# A nanobody against NosL, mutant by mutant

The target was the bacterial nitrous oxide reductase accessory protein NosL: MKYLKIVLALLLLATFADAADDPARKKPGPKDKCPVCGMFVAKYRDFVASVVFKDGSPAFFDGVKDLMKYYFEPAKYHPDKTTADIAAIYVTDYYTLKLIDGRQAYYVVGSDVYGPMGRELIPFAEEKAAKEFLKDHKGKSLLKFSEITPALLGTLD

The starting nanobody, numbered sequentially along its chain, was: EVQLVESGGGLVQPGGSLRLSCAASGFTFSSYIMSWVRQAPGKGLEWIGRITLSGYAYYNPSLKSLVTISRDNSKNTLYLQMNSLRAEDTATYYCARINPNRPSGLDIWGQGTTVTVSS

Predicted structure:
Amino acid sequence: MKYLKIVLALLLLATFADAADDPARKKPGPKDKCPVCGMFVAKYRDFVASVVFKDGSPAFFDGVKDLMKYYFEPAKYHPDKTTADIAAIYVTDYYTLKLIDGRQAYYVVGSDVYGPMGRELIPFAEEKAAKEFLKDHKGKSLLKFSEITPALLGTLD
Amino acid sequence: EVQLVESGGGLVQPGGSLRLSCAASGFTFSSYIMSWVRQAPGKGLEWIGRITLSGYAYYNPSLKSLVTISRDNSKNTLYLQMNSLRAEDTATYYCARINPNRPSGLDIWGQGTTVTVSS
Repeated sequence: MKYLKIVLALLLLATFADAADDPARKKPGPKDKCPVCGMFVAKYRDFVASVVFKDGSPAFFDGVKDLMKYYFEPAKYHPDKTTADIAAIYVTDYYTLKLIDGRQAYYVVGSDVYGPMGRELIPFAEEKAAKEFLKDHKGKSLLKFSEITPALLGTLD
Repeated sequence: EVQLVESGGGLVQPGGSLRLSCAASGFTFSSYIMSWVRQAPGKGLEWIGRITLSGYAYYNPSLKSLVTISRDNSKNTLYLQMNSLRAEDTATYYCARINPNRPSGLDIWGQGTTVTVSS
């Protein structure tokens, strides 16, 4: 009786850690869809981008272009979301294929490299890599996150 | 026809060095990121590294001290320099072309060249 109650309390504490609270995912599962274009994101993980909301939940995108369309107008796709609800942004570095901080990344626009949805912003962790890619792939401009505008996104369609 | 042909494999003693070559034909070599991979007997594929159009290379961290990747765009040739070779570096070595719109993917492969590191 006494040992059963102790074991039951320990099991209840353990269940908080694993089964009920999957940590915020940085990688899309096979059923995750882009809220902007409706494509299954896991098929395009080379271009995966994501937001993580303040409540820890993710949204996944098959490229930076669709993430930025969402970022400027979250309520268009998820009526209960605002840009202020976004805690983190991740993008996939083109050369290393690693997830990187999207707010700190460098973006090449107008290159000859296309994403799943056509023309794309190609992200890099380091400015030197972005400048190399700009030259190697006939890029038109190199931008920081804060320099991406809705007007720019319109030119990628 | 798009082709990649590796050469320069063979028997080498432990501690030795070897330079592999990959001759490319049938495509604009200077416009593609290129890669080396290897497969030890009975093992899976192991990525060695990739090289950009401008000649900057990214490596598998576990192999970085062993290898150097270079390219000569005027000769349509990719190179792999290997140093301080060990028995565990015995493998078939492949060059491959990276699809620029799927950079995790390798779309064209060579036939491979075998390196054997043995006393």

All structures and binding changes below were computed predictions, not measurements.

## 1. G105->A

G105->A was predicted to improve binding greatly, and this mutant became the current lead. The glycine, in CDR3, had no stable contact with NosL, and alanine only grazed target D46. So slight a contact hardly explained the gain. Alanine allows fewer backbone conformations than glycine, so it may have steadied the loop.

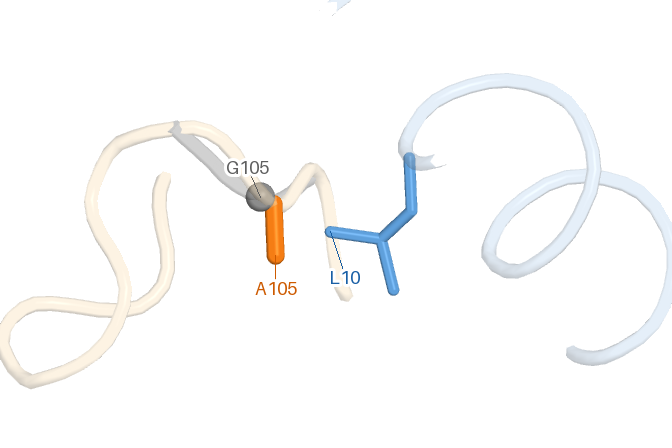
G105->A near target L10, with the old binder overlaid on the new pose and the old residue in gray, the new in orange and the target in blue. These views use one predicted model apiece and draw its polar contacts as dashes; a bond that most other predictions lack is treated as absent in the text.

## 2. Y58->L/I108->K

For Y58->L/I108->K, predicted binding fell far below that of the current lead. In CDR2, Y58 had rested against target Y95 and T96, whereas leucine reached only T96. CDR3 position 108 made no lasting contact in either form. The nanobody shifted, its L53 leaving target H137 and its W47 meeting target F16. Losing the aromatic ring beside Y95 was a plausible cause, although the two mutations were not separated.

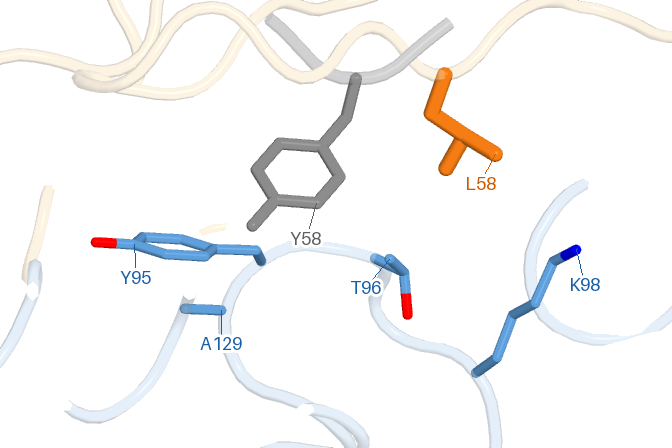
Y58->L with target Y95, T96, K98 and A129.

## 3. T52->F/A105->H

Together, T52->F/A105->H were predicted to impair binding severely. T52, in CDR2, had lain against target Y95 and E132 and hydrogen-bonded to the latter, while binder A105 had just brushed target D46. The mutant could not be placed reliably, leaving its contacts unknown. Both mutations added bulk and one removed a bonding hydroxyl, so either could have been responsible.

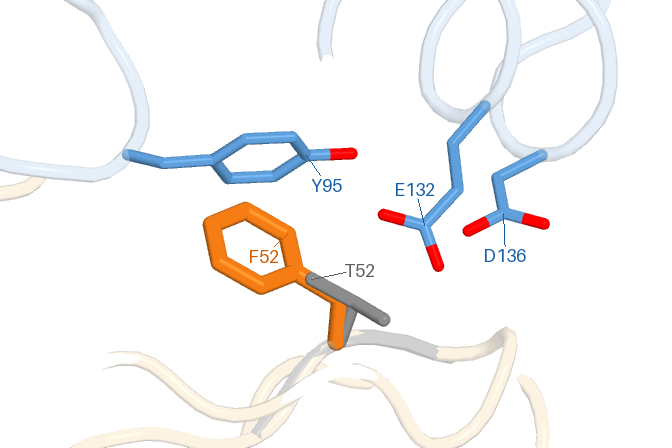
T52->F overlaid on the earlier pose, with target Y95, E132 and D136.

## 4. D107->E

D107->E left predicted binding essentially unchanged and was not kept. The CDR3 aspartate had no consistent partner on NosL. Glutamate, with the same charge and one more methylene, lightly touched target I6, and binder W47 came against target F16. Neither contact brought an evident benefit.

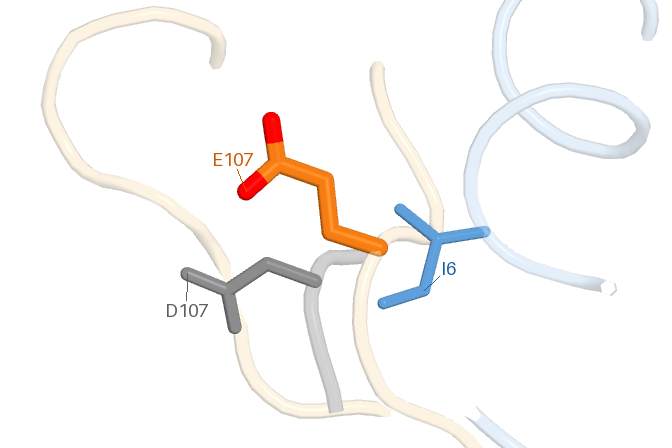
D107->E beside target I6.

## 5. P103->V

A large loss of binding was predicted for P103->V. This CDR3 proline had nestled among target D46, F47, Y94 and L97, and with valine no dependable pose emerged. Valine is also small and nonpolar, so hydrophobicity alone seemed insufficient. The proline ring probably both fitted the patch and held the loop in shape.

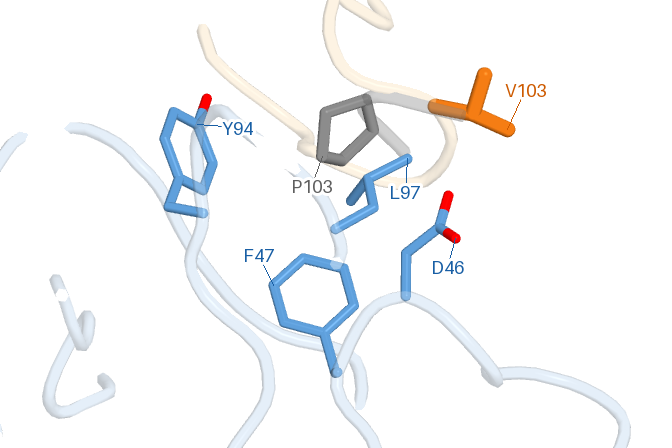
P103->V among target D46, F47, Y94 and L97.

## 6. S104->G

With S104->G, predicted binding stayed about level, and the current lead kept its serine. S104, in CDR3, had hydrogen-bonded to target D46 through both backbone and side chain. Glycine preserved the backbone bond, while the pose moved and binder R102 settled against D46. The hydroxyl thus appeared dispensable here, though the rearrangement may have compensated for its loss.

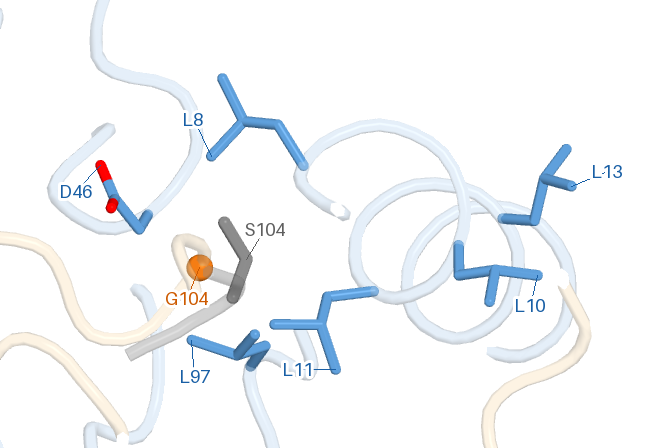
S104->G with target D46, L97 and several N-terminal leucines.

## 7. T52->L

T52->L was predicted to impair binding sharply. Threonine had offered both packing against target Y95 and E132 and a hydrogen bond to E132, whereas the leucine mutant had no trustworthy pose. Unlike mutant 3, this one isolated position 52. Leucine and phenylalanine are both larger than threonine and lack its hydroxyl, suggesting that the site called for a small hydrogen-bond donor.

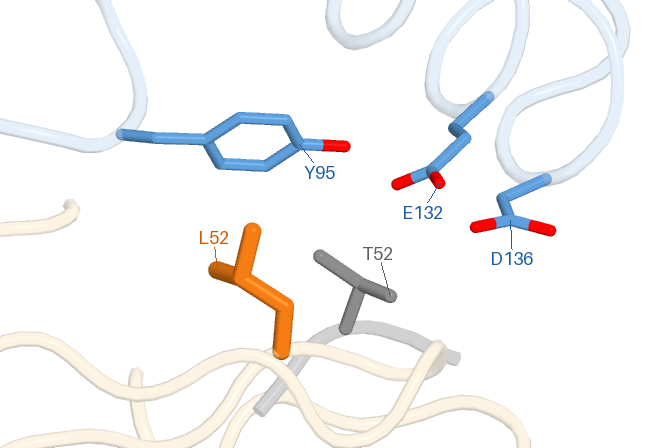
T52->L with target Y95, E132 and D136.

## 8. Y58->V

Predicted binding dropped steeply with Y58->V. The tyrosine had spanned target Y95 and T96, but the valine mutant's placement was too uncertain to assign contacts. Taken with the leucine in mutant 2, this suggested that shorter aliphatic side chains could not match the reach and flat face of an aromatic ring.

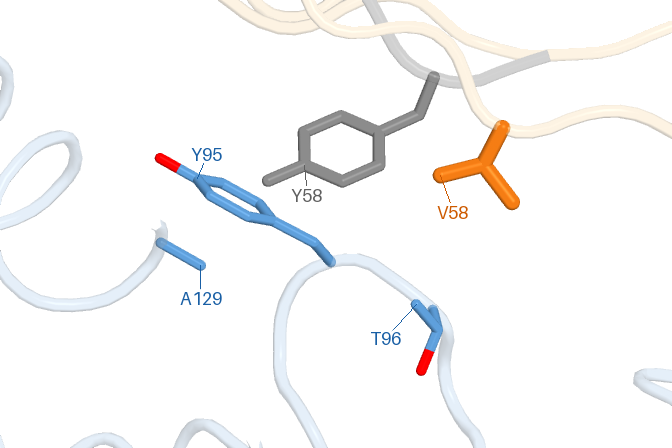
Y58->V with target Y95, T96 and A129.

## 9. Y56->T

Y56->T was predicted to improve binding and joined G105->A in the current lead. The CDR2 tyrosine had only skimmed target K128 and E132, whereas threonine formed a hydrogen bond to E132, on a NosL helix. The shorter side chain presumably put its hydroxyl at a better distance from the carboxylate, which also accepted a bond from binder T52.

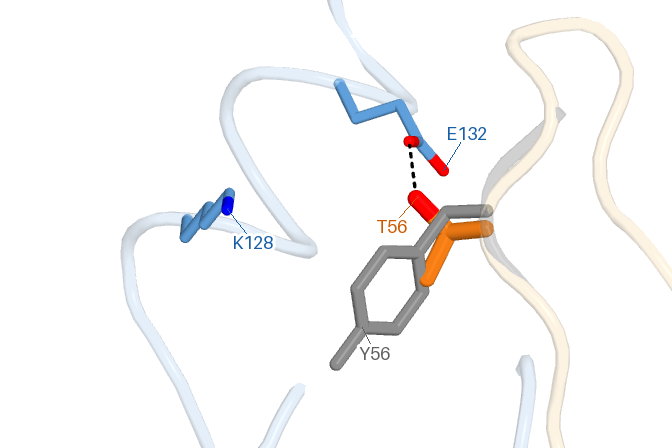
Y56->T beside target K128 and E132.

## 10. Y58->F/S104->K

The pair Y58->F/S104->K was predicted to impair binding heavily. Phenylalanine still covered target Y95 and T96. Lysine retained the backbone bond to target D46 and lay along target R45, D46 and L97, but serine's side-chain bond was gone. Elsewhere, binder S54 lost its backbone bond to target D136, and binder W109 met target I6.

Since glycine had been tolerated at 104, lysine's bulk or its charge near R45 seemed a likelier problem than the missing serine hydroxyl. A cost from Y58->F could not be excluded.

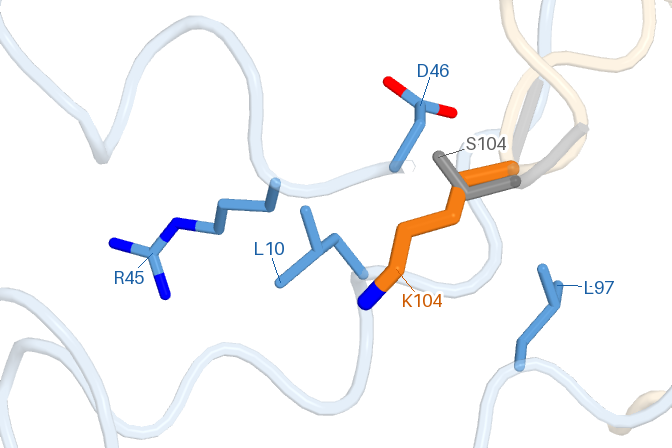
S104->K with target L10, R45, D46 and L97, the old binder overlaid on the new pose.

## 11. I33->M/R50->N

Predicted binding improved with I33->M/R50->N, and both mutations entered the current lead. In CDR1, methionine pressed against target Y95 as isoleucine had. In CDR2, R50 had made glancing contact with target Y94, Y95 and L97, while asparagine had no regular partner, and the pose shifted. Flexible methionine may have fitted Y95 better, or removing a long, charged side chain may have suited this largely nonpolar patch. Neither mutation was tested alone.

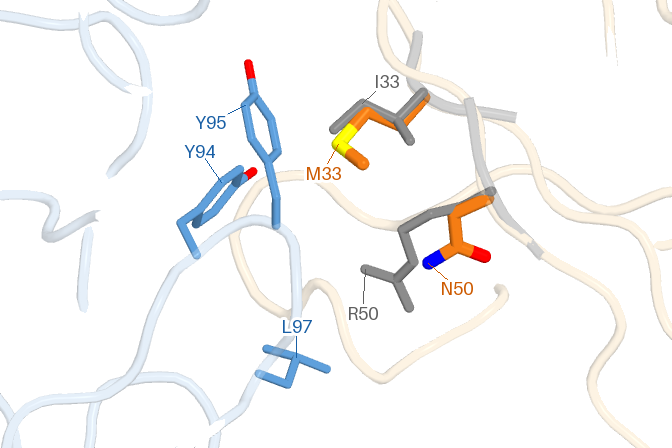
I33->M/R50->N with target Y94, Y95 and L97.

## 12. R102->K

R102->K made little difference to predicted binding, so arginine stayed. In the current lead, this CDR3 residue formed a salt bridge with target D46, which lysine scarcely reached. The bridge apparently added little, or a nearby positive charge was enough.

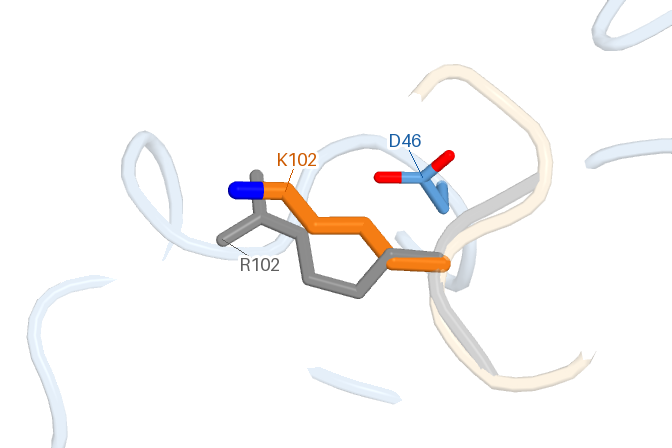
R102->K beside target D46, the old binder overlaid on the new pose.

## 13. P103->V/S104->G

P103->V/S104->G was predicted to impair binding and was set aside. Valine kept proline's contacts with target Y94 and L97 and made a backbone hydrogen bond to target D46, but no longer packed against D46 or F47. Glycine lost both of serine's bonds to D46 and only brushed target A9, D46 and L97. New packing of binder W47 on target F16 and binder R102 on D46 evidently did not compensate.

The setback was milder than for P103->V alone, but the current lead had changed in between, so glycine could not be credited.

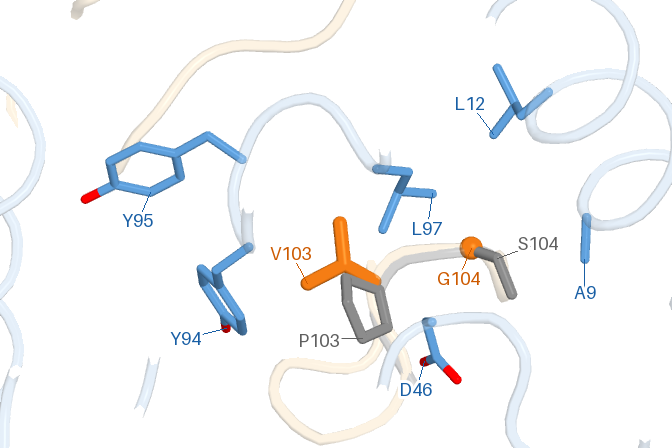
P103->V/S104->G with target D46, Y94, Y95 and L97, the old binder overlaid on the new pose.

## 14. P100->R

Binding was predicted to suffer greatly from P100->R. This CDR3 proline had hydrogen-bonded through its backbone to target Y94, and the mutant yielded no reliable pose. Arginine has the same backbone carbonyl, so the trouble more likely lay in lost rigidity or in accommodating a long, charged side chain.

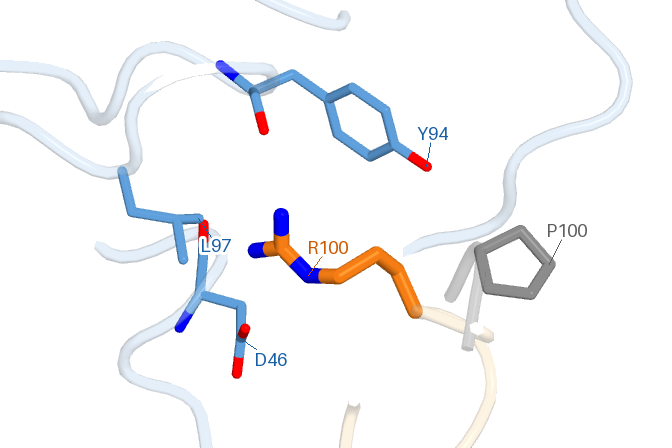
P100->R overlaid on the earlier pose, with target D46, Y94 and L97.

## 15. P103->Y

P103->Y was predicted to impair binding by a wide margin. Tyrosine lay against target Y94, Y95 and L97, bonded to the backbone of Y95, and used its own backbone to bond to target D46. However, proline's packing against target D46 and F47 disappeared and the nanobody moved. Binder N101 lost its packing on target Y114, and binder R102 its salt bridge to D46. The larger ring seemed to gain local contacts at the expense of the surrounding loop.

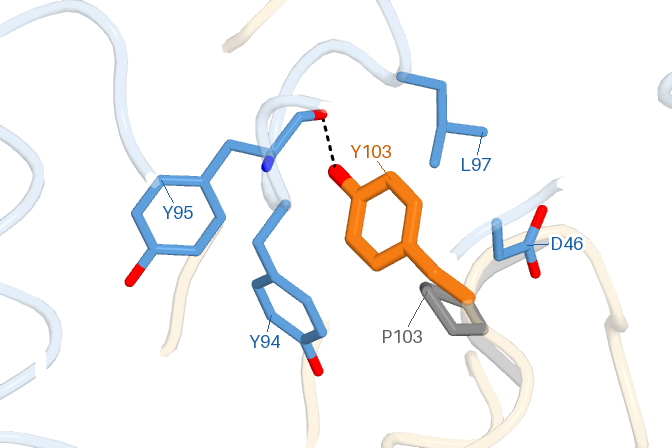
P103->Y with target D46, Y94, Y95 and L97, the old binder overlaid on the new pose.

## 16. P103->D

Far weaker binding was predicted for P103->D, and the current lead stood. No convincing pose was found. In proline's place, aspartate would have brought a negative charge next to target D46 and among target F47, Y94 and L97. Repulsion, the cost of burying a charge and a looser backbone could all have contributed.

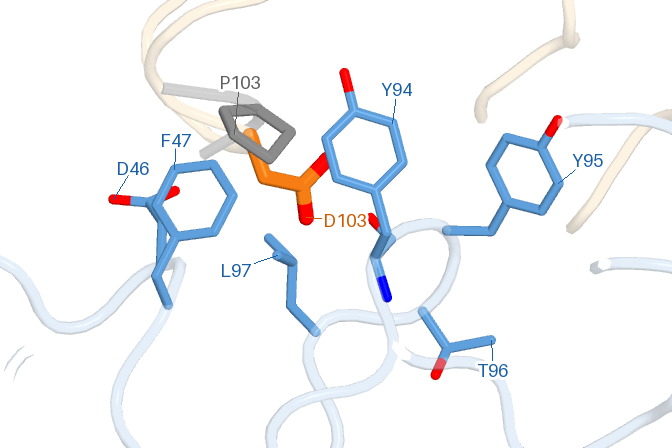
P103->D among target D46, F47, Y94, Y95, T96 and L97.

## What NosL wanted from a binder

The best design carried I33->M/R50->N/Y56->T/G105->A and was predicted to bind far better than the start, with a confidently modelled interface.

Its sequence was: EVQLVESGGGLVQPGGSLRLSCAASGFTFSSYMMSWVRQAPGKGLEWIGNITLSGTAYYNPSLKSLVTISRDNSKNTLYLQMNSLRAEDTATYYCARINPNRPSALDIWGQGTTVTVSS

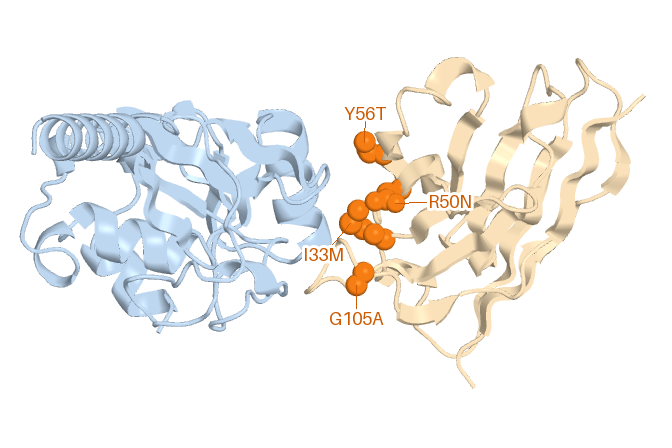
The final complex, with NosL in pale blue, the nanobody in pale orange and the side chains that differed from the start as orange spheres.

Facing the acidic helical residues of NosL, the predictions favored short hydroxyl-bearing side chains in CDR2. Binder T52 and T56 bonded to target E132 and binder S54 to target D136, while binder L53 covered target D136 and H137. Around target Y95, they favored an aromatic residue at binder position 58, along with the pairing of M33 and N50.

In CDR3, they favored proline at 100, bonded to target Y94, and at 103, seated among target D46, F47, Y94 and L97. Alanine was preferred to glycine at 105. Binder N101 engaged target Y114 but was never varied. Binder R102 and S104 both held target D46, yet individually tolerated lysine and glycine, respectively.

The predictions argued against bulky nonpolar residues at binder position 52, shorter aliphatic ones at 58 and every tested replacement of either proline. Lysine at 104 and histidine at 105 were also suspect, though each was tried only alongside another mutation.